# Mutating a helical minibinder against a Eubacteriales acetyltransferase

The binder covers a mixed surface on a ribosomal protein N-acetylase from Eubacteriales, where a helix, several strands and neighboring loops present both aromatic and charged side chains. Every effect on binding described here comes from a model's assessment of predicted structures, so neither structures nor outcomes are measured.

Target sequence: MNITTSIDGLVIRSFRIEDAESYSKYANNYNIWRFLRDEFAHPFTLAHAKEYIEKICLPNESSYFAIDYQGTAIGDIHIVKQTDILRLSGFLGFWLAEEFWGKGIMTEAVKAVTKYAFEKLDLIRIFARVFSNNSASIRVLEKAGYELEGRFKNAIVKEGIILDQLQYAILKPLEK

Starting binder, 72 residues: GFTPEEKEKLDVIRVLLMHQPGEAEGAVLSKLSEFERKADPESKAKYRELISYVESGDDRAAIKLIERIAAE

A model of the two together, with the target as the first chain:
């Protein structure tokens, strides 16, 4: 499945197992890991990428996407549908290879996936959580129309540094 | 003991905890609770321990326990 973007050569698509090679190369980066949970693999290996793609992405291809630039997977964007009383909410997660930062790529990916999710996934709300020191991801969410709705003070410790956890959300536009 | 189906589902949970622990928490807890209700007494205790780790955000402990179960 493909979701088009406004950037030439940039497509948001379902994963394929061949993506594991570039996925592991790019995910194996401290500057990505430092903004994620400790259990996100570091070092990130080819085996880690294969099991994630095979066990999570392929069975859920309508919600887990590769960020594809010119035929190569360079990042990950996904919506995890919530359950029970939260079942109309989706939890947005994403990362992008460091060499592609600062080019507006993730902002366009988030905008495209957000529109897709409201149209196809029966959601009325999408939210994301980010570390308070992750200024790049904060800008991405704000440019994509997400609004800060929560700041959980001192909620995170990463490598001995105490941080706040920020929660951003966007609501599905109301229909008449 | 743990059935092959249970071990397969726990393996998926392990991968979820490594990549999306907070994002998938609700689904993980729902599946673990289902297993805990049906389990024999010894397995039930291990499911309760897993649920506790996930609820408290101790993803490392949860992952390690799943890995031990898989090795049995």
């Amino acid at each position: 499945m493909n979701i088009t973007t406004s950037i030439d050569g940039l497509v948001i698509r379902s994963f394929r197992i061949e993506d594991a090679e570039s996925y592991s190369k790019y995910a194996n980066n401290y500057n990505i890991w430092r903004f994620l949970r400790d259990e996100f693999a570091h070092p990130f290996t080819l085996a880690h990428a294969k099991e994630y793609i095979e066990k999570i992405c392929l069975p859920n291809e309508s919600s887990y996407f590769a960020i594809d630039y010119q035929g190569t997977a360079i990042g990950d964007i996904h919506i995890v549908k919530q359950t029970d009383i939260l079942r109309l909410s989706g939890f947005l997660g994403f990362w992008l290879a460091e060499e592609f930062w600062g080019k507006g790529i993730m902002t366009e990916a988030v905008k495209a996936v957000t529109k897709y999710a409201f149209e196809k996934l029966d959601l009325i709300r999408i939210f994301a959580r980010v570390f308070s020191n992750n200024s790049a991801s904060i800008r991405v969410l704000e440019k994509a129309g997400y609004e800060l709705e929560g700041r959980f003070k001192n909620a995170i410790v990463k490598e001995g540094i105490i941080l706040d956890q920020l929660q951003y959300a966007i609501l599905k536009p109301l229909e008449k | 003991g743990f059935t092959p189906e249970e071990k397969e589902k726990l393996d998926v949970i392990r991968v979820l905890l490594m990549h999306q622990p907070g994002e998938a928490e609700g689904a993980v807890l729902s599946k673990l609770s289902e297993f805990e209700r049906k389990a024999d007494p010894e397995s039930k205790a291990k499911y309760r321990e897993l649920i506790s780790y996930v609820e408290s955000g101790d993803d490392r402990a949860a992952i390690k326990l799943i890995e031990r179960i898989a090795a049995e």

Initially, binder helix 1 lies against the target helix bearing Glu51, Tyr52, Lys55 and Ile56. The following loop and helix 2 reach the target's strands around His78 and Phe91, while helix 4 meets its Arg37 and Glu39. Each trial mutates the running best and is compared with it.

## Trial 1: V12Y, E23V, G26L

Together, V12Y, E23V and G26L are strongly disfavored by the calculation, which finds no reliable binding mode. Binder Glu23 normally hydrogen-bonds to target His78 and Gln82 and packs against Val80 and Phe91; valine lacks its reach and polar tip. The other mutations add bulk at the interface margins, so crowding may also contribute.

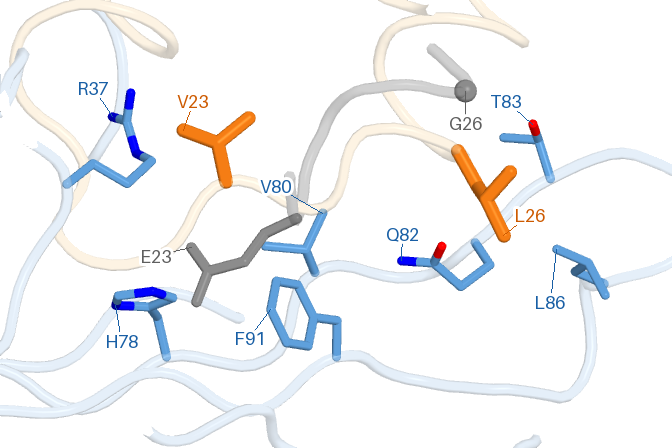
E23V and G26L near target His78, Val80, Thr83 and Phe91, with old side chains gray, new ones orange and target residues blue. Dashes in these pictures mark polar contacts in a single prediction; the text counts only contacts that most of the models share.

## Trial 2: V12I, G22D, D59N

The combination of V12I, G22D and D59N is predicted to be beneficial and becomes the running best. In helix 2, Asp22 replaces a glancing glycine contact with packing against target Arg37 and Phe91 and a salt bridge to Arg37. This plausibly offsets the bridge to the same arginine lost at binder position 59, whose asparagine rests on target Glu39. Binder Ile12 remains peripheral, while Gln20 trades its hydrogen bond to target His78 for one to Tyr52.

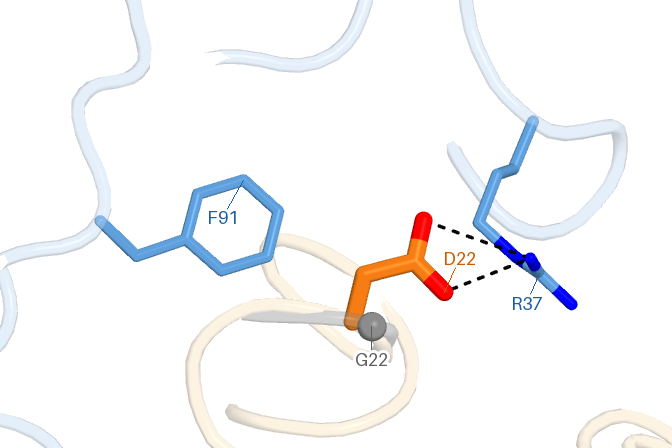
G22D beside target Arg37 and Phe91.

## Trial 3: D11W, L17R, R60H

D11W, L17R and R60H are predicted to be highly deleterious, and the complex can no longer be modelled with confidence. Tryptophan cannot reproduce the salt bridge from binder Asp11 to target Lys55. Histidine is shorter and usually uncharged, so it may replace binder Arg60 poorly against target Asp38 and Glu39. Binder Leu17 had only grazed that glutamate.

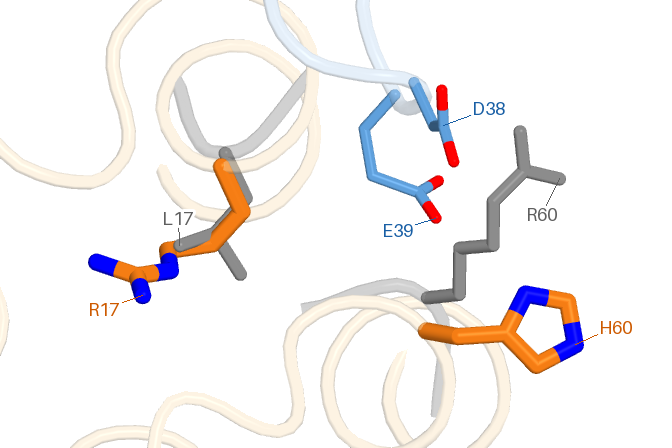
R60H and L17R with target Asp38 and Glu39.

## Trial 4: V15M, Q20L

The calculation heavily disfavors V15M with Q20L and yields no dependable pose. Binder Val15 sits against target Glu51, Tyr52 and Ile56, where a longer methionine may not fit. In the binder's loop, leucine lacks the amide through which Gln20 hydrogen-bonds to target Tyr52.

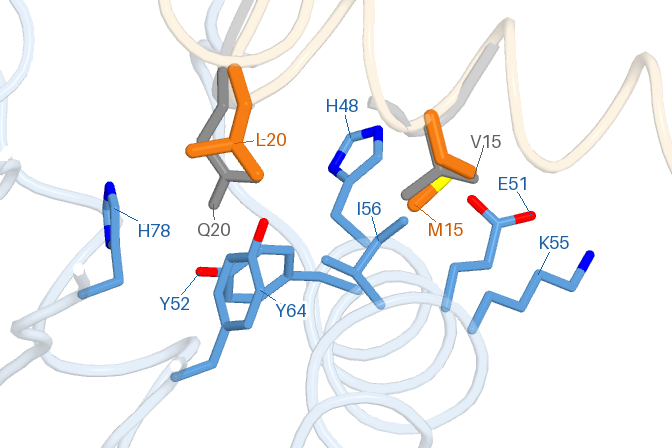
Q20L and V15M near target Glu51, Tyr52, Ile56 and His78.

## Trial 5: D11S, L16N, D22E

A large deleterious effect is predicted for D11S, L16N and D22E. Binder Ser11 retains only a hydrogen bond to target Lys55, and polar Asn16 largely gives up the leucine's packing on target Ile56. Binder Glu22 pairs with target Arg129 instead of Arg37, while Gln20 loses its contacts with target Tyr52 and His78. The cost may be spread across these sites.

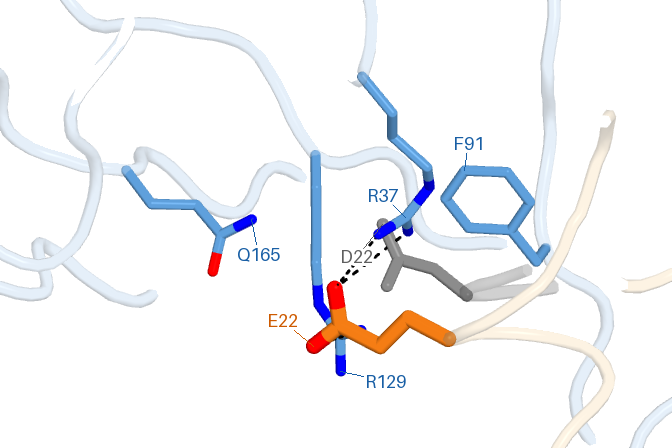
D22E among target Arg37, Phe91 and Arg129.

## Trial 6: H19Y, D22W, R60N

H19Y, D22W and R60N are disfavored by the calculation. Binder Tyr19 keeps the histidine's packing on target Phe44 and Tyr52, adding His48 and a hydrogen bond to Glu51. However, binder Trp22 keeps target Phe91 without the Arg37 salt bridge, and Asn60 contacts target Glu39 but leaves Asp38. Extra aromatic packing apparently does not compensate for the losses.

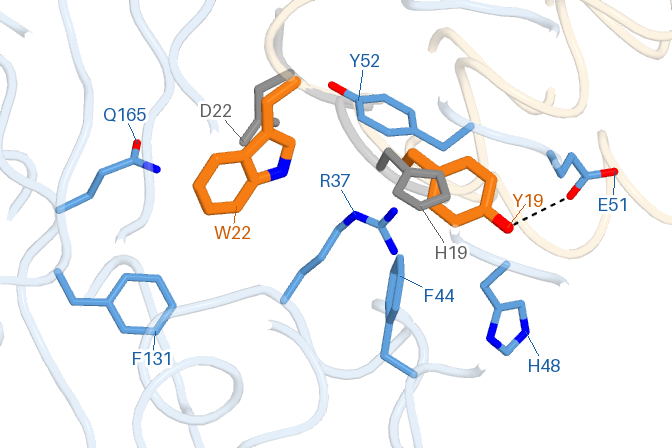
H19Y and D22W with target Arg37, Phe44, His48, Glu51 and Tyr52.

## Trial 7: Q20F, E23D

Pairing Q20F with E23D is predicted to be deleterious. Binder Phe20 packs against target Phe40, Tyr52 and His78 but cannot hydrogen-bond to the tyrosine. Since the shorter Asp23 preserves the glutamate's contacts, the missing amide at position 20 is the likelier cause.

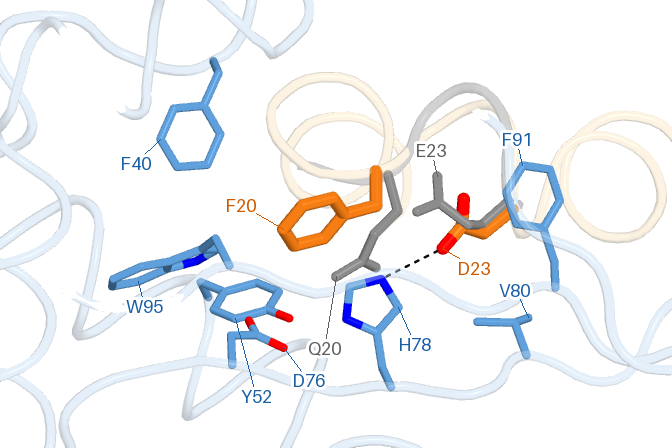
E23D and Q20F near target Phe40, Tyr52, His78 and Phe91.

## Trial 8: D22E, N59D, K64D

The predicted effect of D22E, N59D and K64D is neutral, leaving the running best unchanged. Here binder Glu22 bridges both Arg37 and Arg129 of the target and hydrogen-bonds to Gln165. Binder Asp59 regains its bridge to target Arg37, and Arg60 leaves target Asp38 to pair with Glu39. Binder position 64 has no persistent contact either way. The contacts do not explain why these added salt bridges bring no net gain.

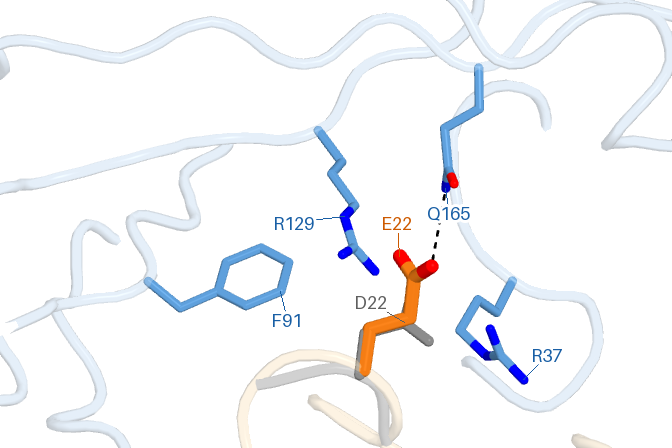
D22E with target Arg37, Phe91, Arg129 and Gln165.

## Trial 9: D22G, E23F, E25D

D22G, E23F and E25D, all in helix 2, are sharply disfavored by the calculation. Binder Gly22 forfeits the salt bridge to target Arg37, and Phe23 keeps only the packing on target Phe91, losing the hydrogen bonds to His78 and Gln82. Position 25 has no stable target contact, so removal of the adjacent acids is the more probable explanation.

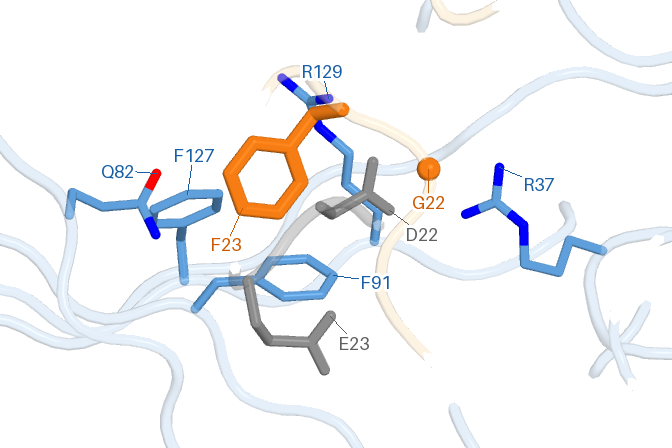
E23F and D22G near target Arg37, Gln82 and Phe91, with the old binder laid onto the new pose.

## Trial 10: H19N, N59D

The calculation favors H19N with N59D, and both are carried forward. At the end of helix 1, the smaller Asn19 keeps target Tyr52 but releases Phe44, and binder Met18 loses its backbone hydrogen bond to target Phe40. Binder Asp59 now joins Asp22 in pairing with target Arg37, while Arg60 bridges to target Glu39. Charge pairing may explain the gain, although N59D also appears in the neutral trial 8 and neither mutation is tested alone.

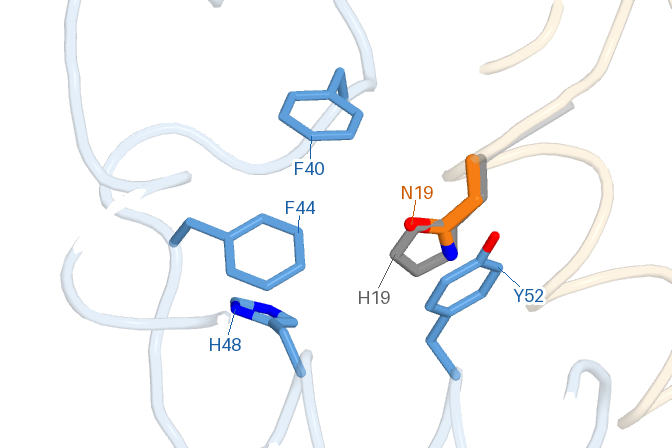
H19N among target Phe40, Phe44, His48 and Tyr52.

## Trial 11: D11E, M18K, P21S

D11E, M18K and P21S are predicted to be markedly deleterious. Despite keeping its charge, binder Glu11 loses the salt bridge to target Lys55. The previously peripheral position 18 gains a backbone-mediated hydrogen bond to target Arg37, and Ser21 replaces the proline's packing on that arginine with a hydrogen bond. Binder Gln20 shifts from target Tyr52 to Tyr64 and His78, suggesting a less favorable seating.

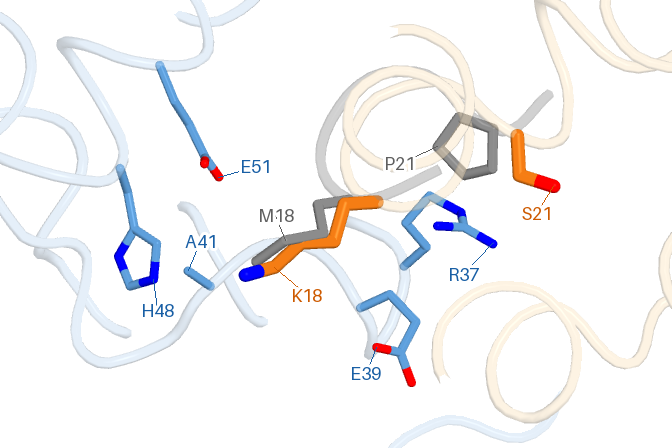
M18K and P21S near target Arg37, Glu39 and Ala41.

## Trial 12: M18H, N19F, I63K

The set M18H, N19F and I63K is strongly disfavored by the calculation. Binder His18 hydrogen-bonds to the backbone of target Glu39, Phe19 packs on target Phe44, His48 and Tyr52, and Lys63 turns packing on Glu39 into a salt bridge. Yet binder Val15 loses target Tyr52, as in trial 6, and Asp11 approaches the like-charged target Glu51. A large ring at position 19 may displace helix 1.

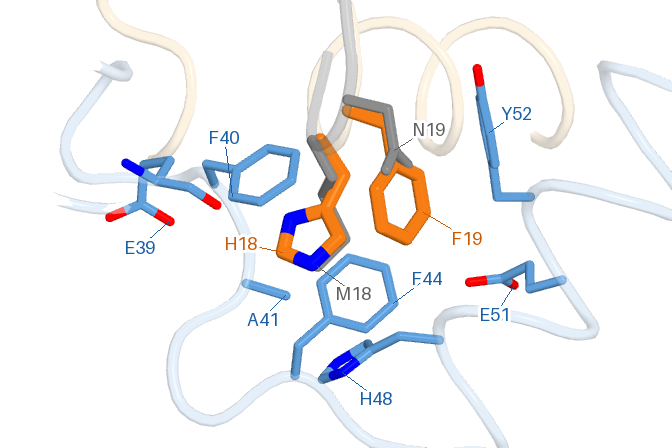
N19F and M18H with target Glu39, Ala41, Phe44, His48 and Tyr52.

## Trial 13: I12V, L17V, A24N

A beneficial effect is predicted for I12V, L17V and A24N, which enter the running best together. Binder position 12 returns to valine and still only brushes target Lys55 and Ile56, while position 17 remains without a lasting contact. In helix 2, Asn24 adds a hydrogen bond to target Tyr64 that the alanine side chain cannot make. This is the most evident explanation, though it is not isolated.

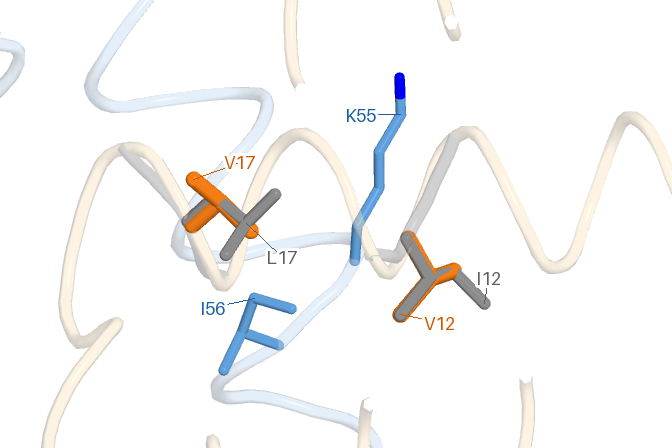
I12V and L17V with target Lys55 and Ile56.

## Trial 14: V15A, P21I

V15A with P21I is predicted to be severely deleterious, leaving the binder's placement uncertain. Alanine probably underfills the space that binder Val15 occupies against target Tyr52 and Ile56. Replacing binder Pro21, which packs on target Arg37, may also loosen the start of helix 2.

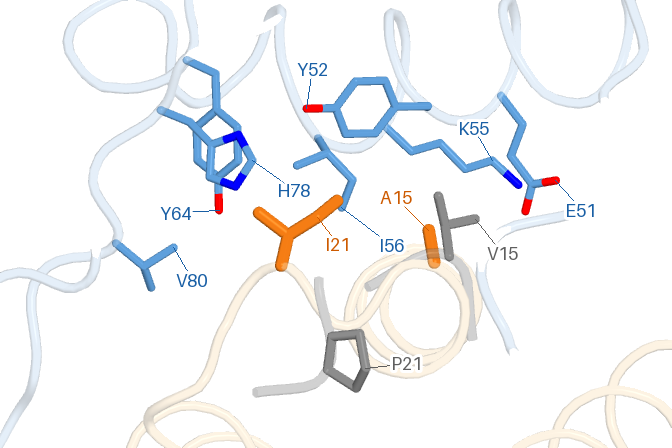
V15A and P21I with target Glu51, Tyr52, Ile56 and His78.

## Trial 15: R60I, I63V

In helix 4, R60I and I63V are heavily disfavored by the calculation. Both positions still pack on target Glu39, so the contacts alone do not account for the result. Losing a positive charge beside this acidic loop is one possible cause.

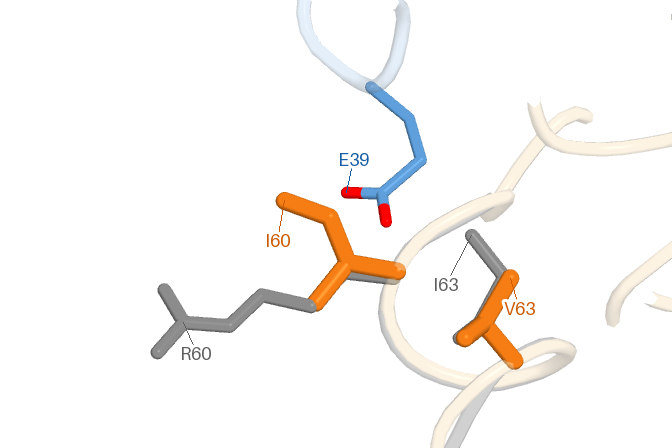
R60I and I63V beside target Glu39.

## Trial 16: R14N, Q20V, G26H

For R14N, Q20V and G26H, the predicted effect is strongly deleterious, with no trustworthy pose. Asparagine cannot sustain the salt bridge from binder Arg14 to target Glu51, and valine cannot supply the hydrogen bond from Gln20 to target Tyr52. Binder His26 also adds bulk near target Thr83.

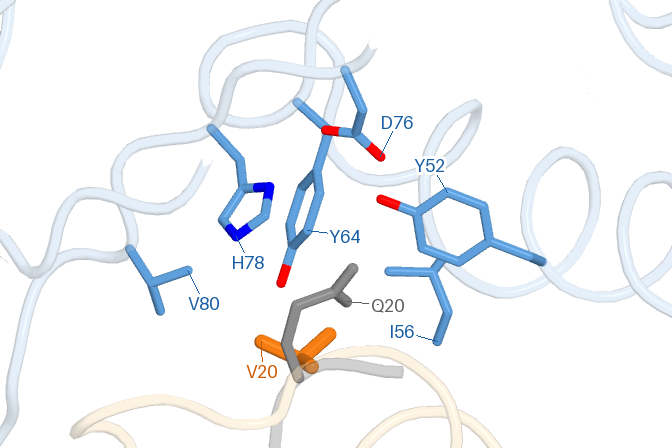
Q20V near target Tyr52, Tyr64 and His78, with the variant laid onto the earlier design's pose.

## Trial 17: D11E, R60N

The calculation strongly disfavors D11E with R60N and cannot place the binder reliably. The mutations alter the binder's partners for target Lys55 and Glu39, respectively. As in trial 11, glutamate may be too long for the Lys55 bridge, while asparagine removes the positive charge near Glu39.

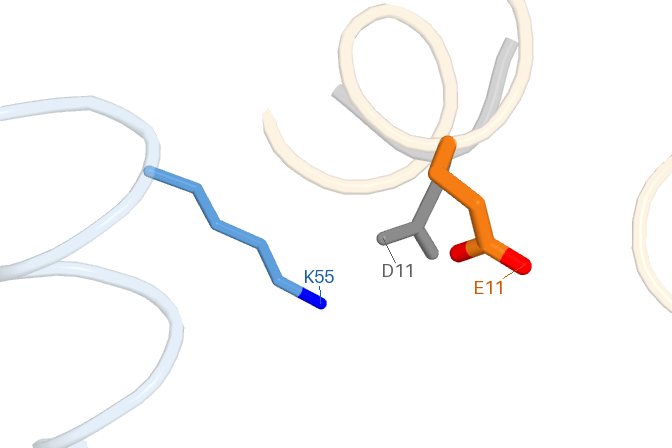
D11E beside target Lys55, with the variant laid onto the earlier design's pose.

## The resulting design

The overall best is the design from trial 13, which differs from the start by L17V, H19N, G22D and A24N. The calculation favors it over the start by a wide margin and models its interface confidently.

Final sequence: GFTPEEKEKLDVIRVLVMNQPDENEGAVLSKLSEFERKADPESKAKYRELISYVESGDDRAAIKLIERIAAE

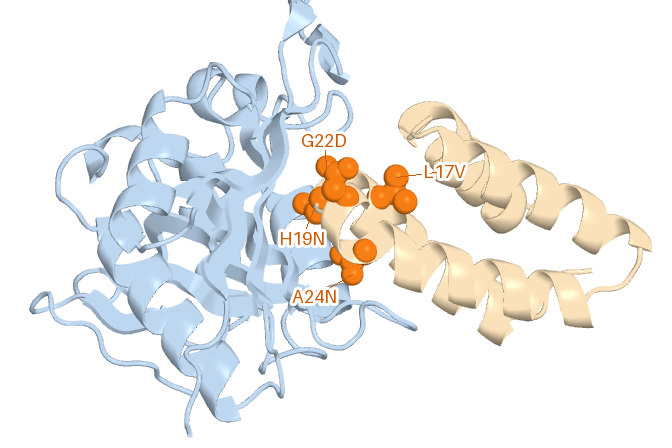
The whole final complex, with the target pale blue, the binder pale orange and side chains that differ from the start as orange spheres.

## What the target wants from a binder

Because the mutations come in groups, individual preferences remain inferences. Along helix 1, the predictions favor Asp11 and Arg14 opposite target Lys55 and Glu51, compact hydrophobic Val15 against target Tyr52 and Ile56, Leu16 beside it, and a modest polar residue at position 19.

Centrally, they favor the binder's Gln20 amide at target Tyr52, Pro21 against target Arg37, an acid at position 23 for target His78, and Asn24 for target Tyr64. On the target's charged loop, they favor acids at binder positions 22 and 59 around Arg37, with Arg60 and Ile63 against Glu39.

The predictions argue against resizing binder Asp11 or Val15, placing large aromatics at position 19, substituting hydrophobic side chains at positions 20, 22 or 23, and removing Arg60. Added contacts are not reliably favored when established hydrogen bonds, salt bridges or packing are lost in exchange.